Side-chain swaps in a minibinder designed against PhaE

The target is the archaeal poly(3-hydroxyalkanoate) polymerase subunit PhaE.

Target sequence: MENGREEYMDSVEKLLDSLALIRKIPQFRAFMPIRVIEVTEEALLSYSRISASLASSIAEYYMLLSATSLEASRKAALKMAEIKDGEKARKAWIDVFEQEFNELFRSQRFGNVVNNIITSYADLLKSIAGIVEVYFKELGLPTRSEMDSVYREMVKMKRDIANLADEMKRLKEDIERRKDENIHNAALAK

Starting binder sequence: MSLDIILFINAELMNIFDFLALIKAESDEEEKKELIEDAIEFVEKVIEYVDEIMKEIEEDEDFDELSYRMARMFRKFLEYILQKLKKLRN

This is the structural model for those sequences.
């Protein structure tokens, strides 16, 4: 059941409606570029949908853990009622708990919920990075991608400089070798 | 305490989910490889810590067998994650 997610998305839609009205005010249009406003509205909606999906997946993860604990407790209680020996009953309880959690971790449902958490969280991280990058570009600040590009060019330049230094060393050695050969050849002519 | 081991497992799973999400979100292949190596190191350290916990439980006069078996099961799950990360590195 997704009641909390639906209420959250309703609130986001109301916020977007408010932002649309603010965008029409002339003072704000002159102060903020329309491009930034449009990207902000798209980013907010996308962020809100991804956040709701992540929250829902985390809730399902905890519900699976709780349901597994309850089912293990129920099965363990039934087995303990059959066993009179306290130590054997304790061992049966432990065996049931281990079995139920092992089945959970190996289940396709657990794998699907975990994958949804990871995917939603990764999408959220990308959404935030995209928002920050748009704002940095509009403010004239270097983005992470621009800094990464500069760093890669610096590494390439350092490699090129090292290669040139090696070429100069080989050329210097060749010049010295040719000088020695000319001296030797001149000596032999005599 | 069996509650303590469950809380520990959940906390470490959340840390692993964080690493996996960072890897999935990263578009730069060189940074992704670095994140994968960091994740491998983290999972290896968690396995070591689980081994220490299992040893401490075994040495306790009041052997908490449930916590021990839960830790052992978690260790198997961590080995599975580690193998997946190592395949992803290649």
């Amino acid at each position: 059941m997704e009641n909390g997610r639906e209420e959250y998305m309703d609130s986001v839609e109301k916020l977007l409606d408010s932002l649309a009205l603010i965008r029409k005010i002339p003072q704000f249009r002159a102060f903020m570029p329309i491009r930034v406003i449009e990207v902000t509205e798209e980013a907010l909606l996308s962020y809100s949908r991804i956040s709701a999906s992540l929250a829902s997946s985390i809730a399902e993860y905890y519900m699976l853990l709780s349901a597994t604990s309850l089912e293990a407790s129920r099965k363990a209680a039934l087995k303990m009622a059959e066993i009179k020996d306290g130590e054997k009953a304790r061992k049966a309880w432990i065996d049931v708990f281990e079995q139920e959690f092992n089945e959970l971790f190996r289940s396709q449902r657990f794998g699907n919920v975990v994958n949804n958490i990871i995917t939603s969280y990764a999408d959220l991280l990308k959404s935030i990075a995209g928002i920050v990058e748009v704002y940095f570009k509009e403010l004239g600040l270097p983005t992470r991608s621009e800094m990464d590009s500069v760093y890669r060019e610096m590494v390439k330049m350092k490699r090129d400089i090292a290669n040139l230094a090696d070429e100069m060393k080989r050329l210097k050695e060749d010049i010295e070798r040719r000088k020695d050969e000319n001296i030797h050849n001149a000596a032999l002519a005599k | 305490m069996s509650l303590d081991i469950i809380l520990f497992i959940n906390a470490e799973l959340m840390n692993i989910f964080d690493f996996l999400a960072l890897i999935k979100a990263e578009s730069d292949e060189e940074e992704k490889k670095e994140l994968i190596e960091d994740a491998i190191e983290f999972v290896e350290k968690v396995i070591e810590y689980v081994d220490e916990i299992m040893k401490e439980i075994e040495e306790d006069e009041d052997f908490d067998e449930l916590s021990y078996r839960m830790a052992r099961m978690f260790r198997k799950f961590l080995e599975y994650i580690l193998q997946k990360l190592k395949k992803l590195r290649n």

All structures and binding outcomes described here are computed predictions, and none has been tested by experiment.

The first variant is Ala25Val, in binder helix 1, where the alanine rests against target Ala122, Leu125 and Lys126. Predicted binding suffers, and the starting design remains the baseline. Valine keeps only the Lys126 contact, and binder Lys24 loses touch with target Thr119. The branched side chain is probably too bulky for this close approach between helices.

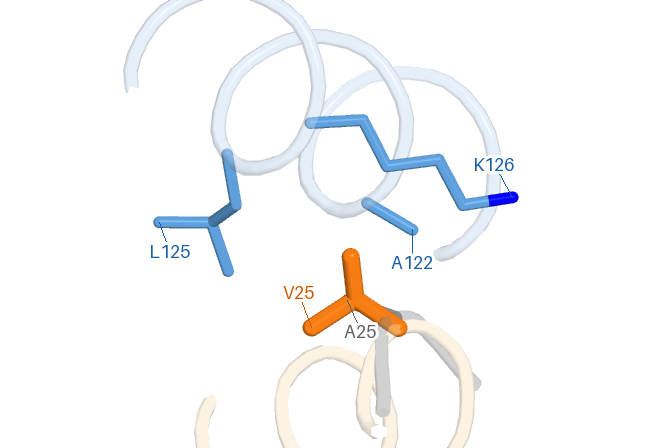
Ala25Val beside target Ala122, Leu125 and Lys126, with the old side chain gray, the new one orange and target residues blue, as in all close-ups. Dashes in these pictures mark polar contacts in a single prediction; the text goes by what most predictions agree on, which may be fewer bonds.

Phe74Tyr adds a hydroxyl to a helix 3 ring that has no consistent contact with the target. This swap boosts predicted binding and is carried forward as the new baseline. The binder settles differently, with Tyr74 against target Phe105, and binder Phe17 and Met73 reach target Ile118 and Glu98, respectively. Hydrogen bonds from binder Asn10 to target Tyr62 and from binder Asp18 to target Tyr121 disappear. The added aromatic and nonpolar packing may outweigh these losses, although no hydrogen bond to the target explains the hydroxyl's role.

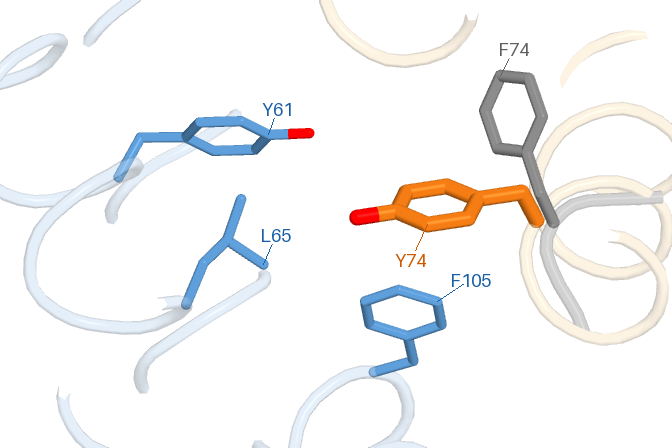
Phe74Tyr with target Tyr61, Leu65 and Phe105, the old binder superimposed on the new pose.

Met14Phe replaces a helix 1 methionine that lies against target Tyr61, Tyr62 and Ile117. In the model, the variant behaves as a binder equivalent to the baseline and is not adopted. The ring also reaches target Ile58, and as the binder repositions, its Leu66 meets target Trp93 while its Phe17 leaves target Ile117. These gains and losses plausibly cancel.

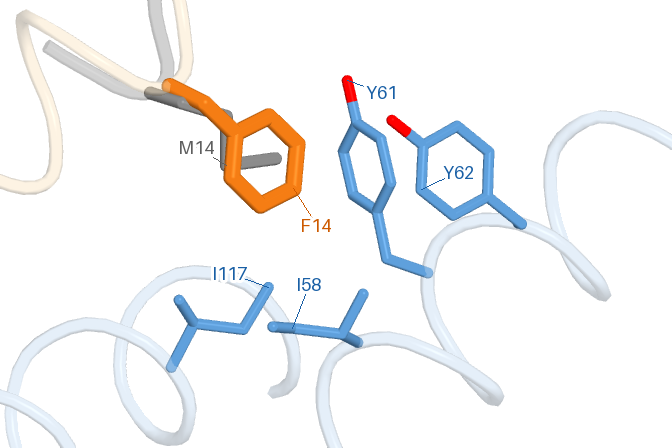
Met14Phe with target Ile58, Tyr61, Tyr62 and Ile117.

Met73Leu alters a helix 3 residue nestled against target Glu98, Phe101, Asn102 and Phe105. The predicted advantage goes to the variant, and the baseline now carries Met73Leu/Phe74Tyr. Leucine touches the same target residues, though the binder's placement changes, so the contacts alone do not explain the gain. A compact, less flexible hydrophobic side chain may fit better against the phenylalanines.

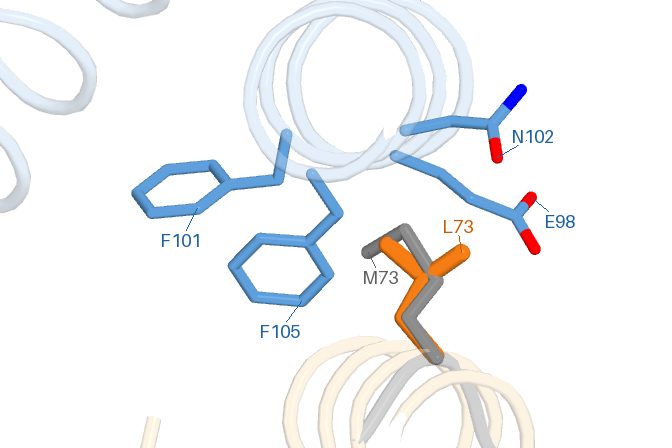
Met73Leu with target Glu98, Phe101, Asn102 and Phe105.

Phe77Tyr modifies a helix 3 ring in contact with target Phe110. Predicted binding is essentially unaffected, and phenylalanine stays. Tyrosine keeps the same partner, which suggests that the ring makes the interaction and the hydroxyl adds little.

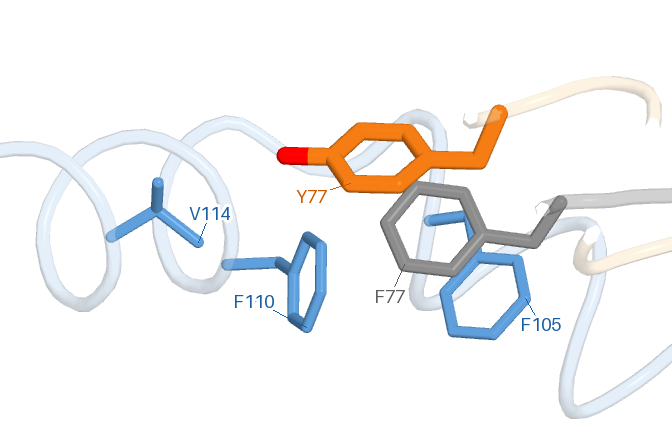
Phe77Tyr with target Phe105, Phe110 and Val114.

Arg72Met removes the charge from a helix 3 residue that forms a salt bridge with target Glu98. The swap does not appreciably alter predicted binding, so the baseline stands. Methionine finds no lasting target partner. Binder Arg69 moves away from both Ile94 and the like-charged Lys91 of the target, while binder Lys24 regains target Thr119. The bridge appears dispensable, perhaps because binder Arg69 also pairs with Glu98.

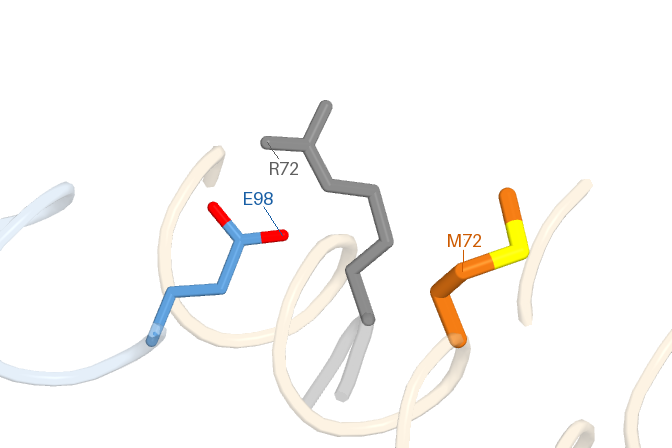
Arg72Met with target Glu98.

Phe42Tyr falls in binder helix 2, at a position with no regular target contact. The variant is predicted to bind about as well as the baseline and is set aside. Tyrosine likewise stays clear of the target, so its hydroxyl presumably has nothing to offer the interface.

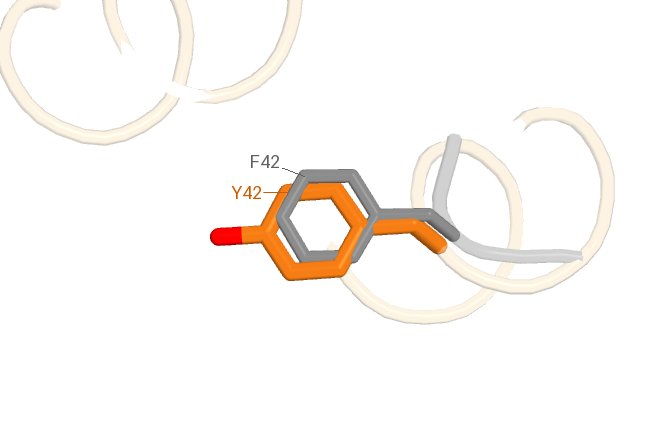
Phe42Tyr, with no target residue near enough to be drawn.

Met14Phe is next applied to the Met73Leu/Phe74Tyr baseline, in which the methionine touches target Ile58 as well as Tyr61, Tyr62 and Ile117. The computed comparison is a tie, and methionine is retained. Phenylalanine covers the same residues, and binder Lys24 picks up target Thr119. However, binder Asn10 loses target Tyr62, and binder Phe17 loses target Tyr61 and Ile117. In both backgrounds, the larger ring seems to occupy this patch at its neighbors' expense.

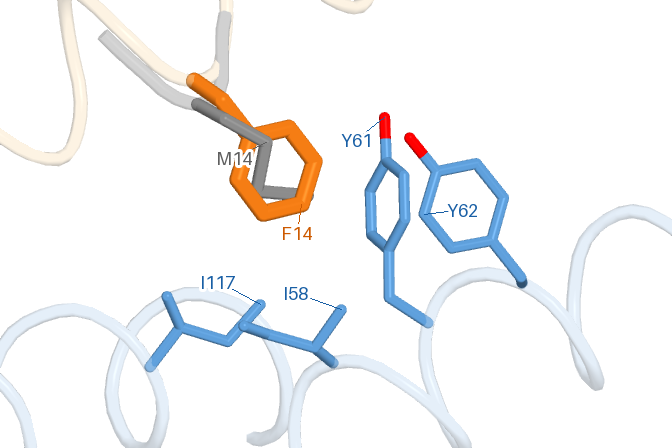
Met14Phe in the later baseline, with target Ile58, Tyr61, Tyr62 and Ile117.

Lys45Glu reverses the charge of a helix 2 residue that does not engage the target. Modelled binding is about the same, and the swap is not kept. Glutamate makes no stable target contact either, and is probably too distant for its charge to matter.

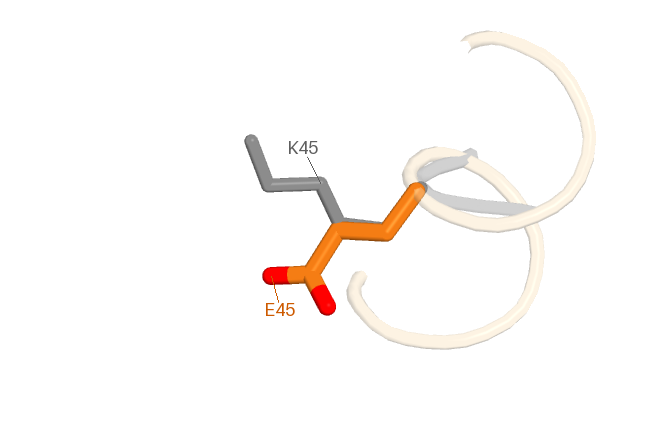
Lys45Glu, with no target residue within drawing range.

Asp18Leu puts a hydrophobic side chain in helix 1 where the aspartate leans on target Tyr121, by now without a hydrogen bond. The change leaves predicted binding much as it was, and aspartate stays. Leucine touches the same tyrosine and recruits no other partner, suggesting that this site has little preference between the two chemistries.

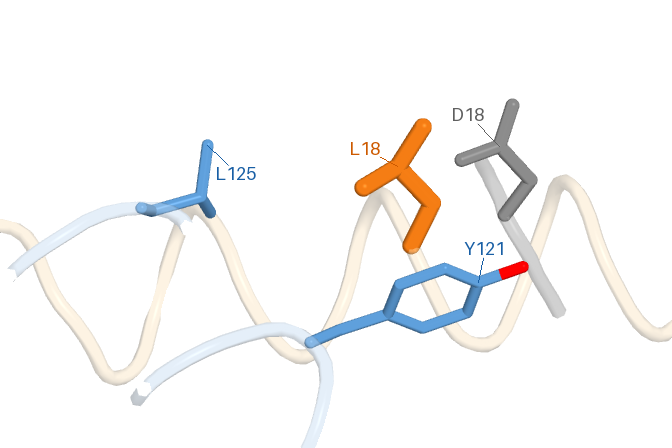
Asp18Leu with target Tyr121 and Leu125.

Ala21Leu enlarges a helix 1 residue seated against target Ile118, Tyr121 and Ala122. The variant behaves as a severely compromised binder in the prediction and is discarded. Leucine retains Tyr121 and Ala122 but loses Ile118. Binder Phe17 also loses Ile118, and binder Asp18 parts from Tyr121. The larger side chain likely wedges the helices apart, echoing the result one turn along at position 25.

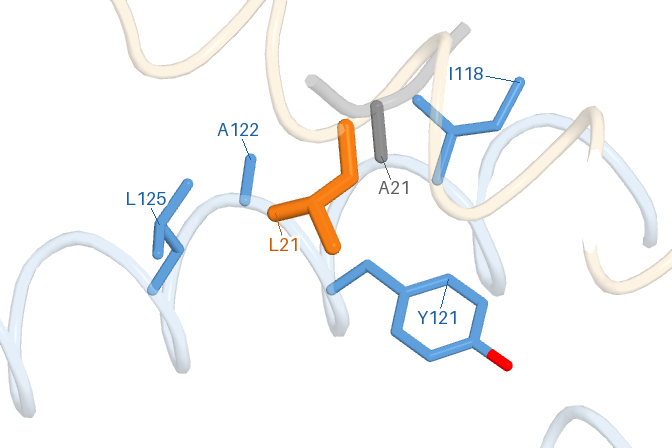
Ala21Leu with target Ile118, Tyr121, Ala122 and Leu125.

Leu13Ile exchanges isomers at a helix 1 position that only grazes target Tyr61. Neither variant nor baseline has a predicted advantage, so leucine remains. Isoleucine is equally peripheral, which probably explains why its shape matters little. Binder Lys24 again contacts target Thr119, without evident benefit.

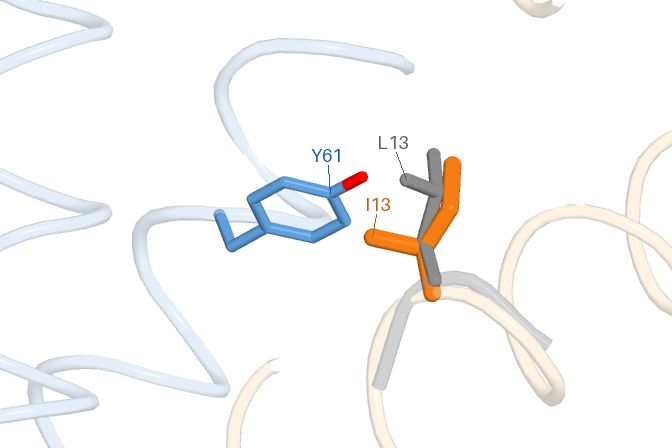
Leu13Ile with target Tyr61.

Phe17Tyr modifies a helix 1 ring surrounded by target Tyr61, Val114, Ile117 and Ile118. Expected binding is effectively unchanged, and the baseline is kept. Tyrosine preserves these contacts and adds a hydrogen bond to Tyr61. That bond may only repay the cost of taking a hydroxyl out of water into largely nonpolar surroundings.

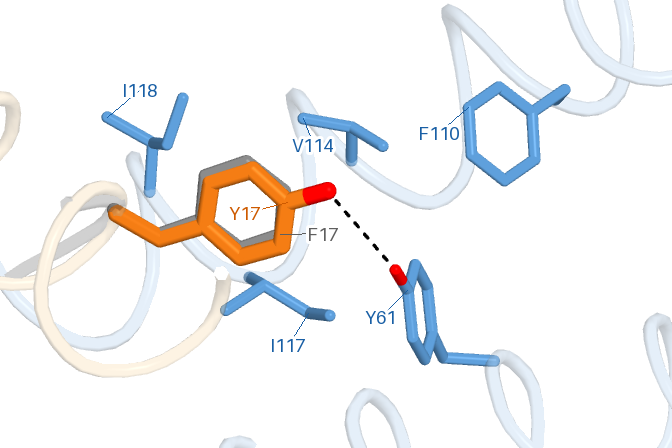
Phe17Tyr with target Tyr61, Phe110, Val114, Ile117 and Ile118.

Lys24Gln neutralizes a helix 1 residue lying against target Ala122. The swap makes no clear difference to predicted binding and is not carried forward. Glutamine maintains the contact, which therefore seems not to need a charge. Farther away, binder Glu65 loses its salt bridge to target Arg90 at no apparent net cost.

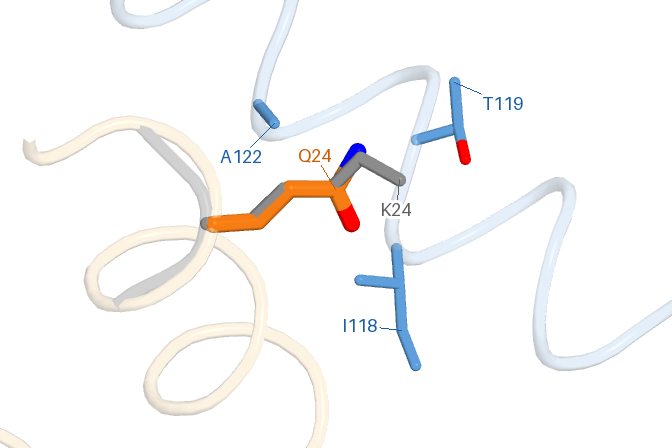
Lys24Gln with target Ile118, Thr119 and Ala122.

Arg72His returns to the helix 3 arginine paired with target Glu98. The variant is modelled as a binder on a par with the baseline, and arginine stays. Histidine, like methionine, forms no persistent target contact, supporting the inference that this salt bridge contributes little.

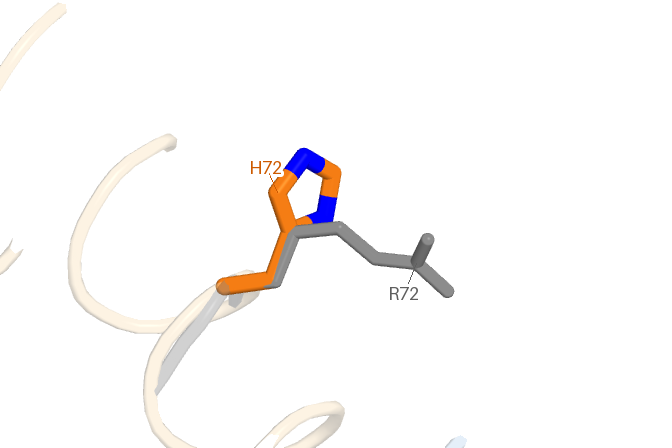
Arg72His, with the old binder superimposed on the new pose and no target residue near enough to be drawn.

The best design overall is Met73Leu/Phe74Tyr. It is predicted to bind far better than the starting design, and its interface is modelled with confidence.

Final binder sequence: MSLDIILFINAELMNIFDFLALIKAESDEEEKKELIEDAIEFVEKVIEYVDEIMKEIEEDEDFDELSYRMARLYRKFLEYILQKLKKLRN

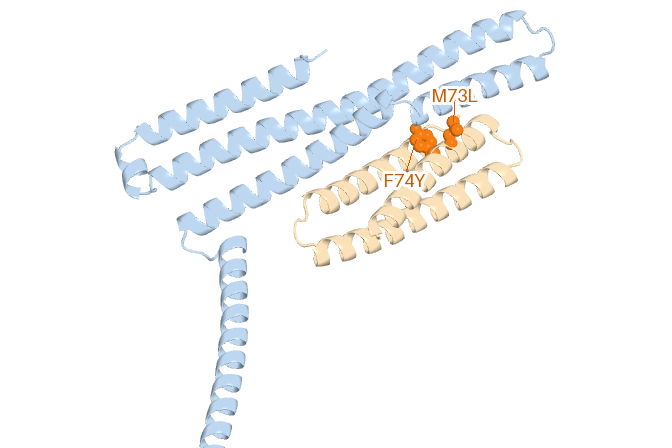
The final complex, with the target pale blue, the binder pale orange and side chains that differ from the start shown as orange spheres.

The predictions favor a binder that meets this helical target surface with close, largely hydrophobic packing from helices 1 and 3. In helix 1, positions 14 and 17 carry large nonpolar or aromatic side chains against target Ile58, Tyr61, Tyr62, Val114, Ile117 and Ile118, with methionine or phenylalanine accepted at 14 and phenylalanine or tyrosine at 17. Positions 21 and 25, flanking target Ala122, favor alanine. Added bulk there is the main thing to avoid, above all at 21.

In helix 3, the predictions favor leucine at 73 against target Phe101 and Phe105, and tyrosine at 74 against Phe105, while either phenylalanine or tyrosine serves at 77 against target Phe110. Binder Leu66 and Met70 extend this hydrophobic surface, and binder Glu65 and Arg69 form salt bridges with target Arg90/Lys91 and Asp95/Glu98, respectively, although none of these binder positions is varied here. The swaps tried at binder positions 13, 18, 24, 42, 45 and 72 leave predicted binding about the same, and the fit of the nonpolar surfaces appears to matter more than an extra hydrogen bond or a peripheral charge.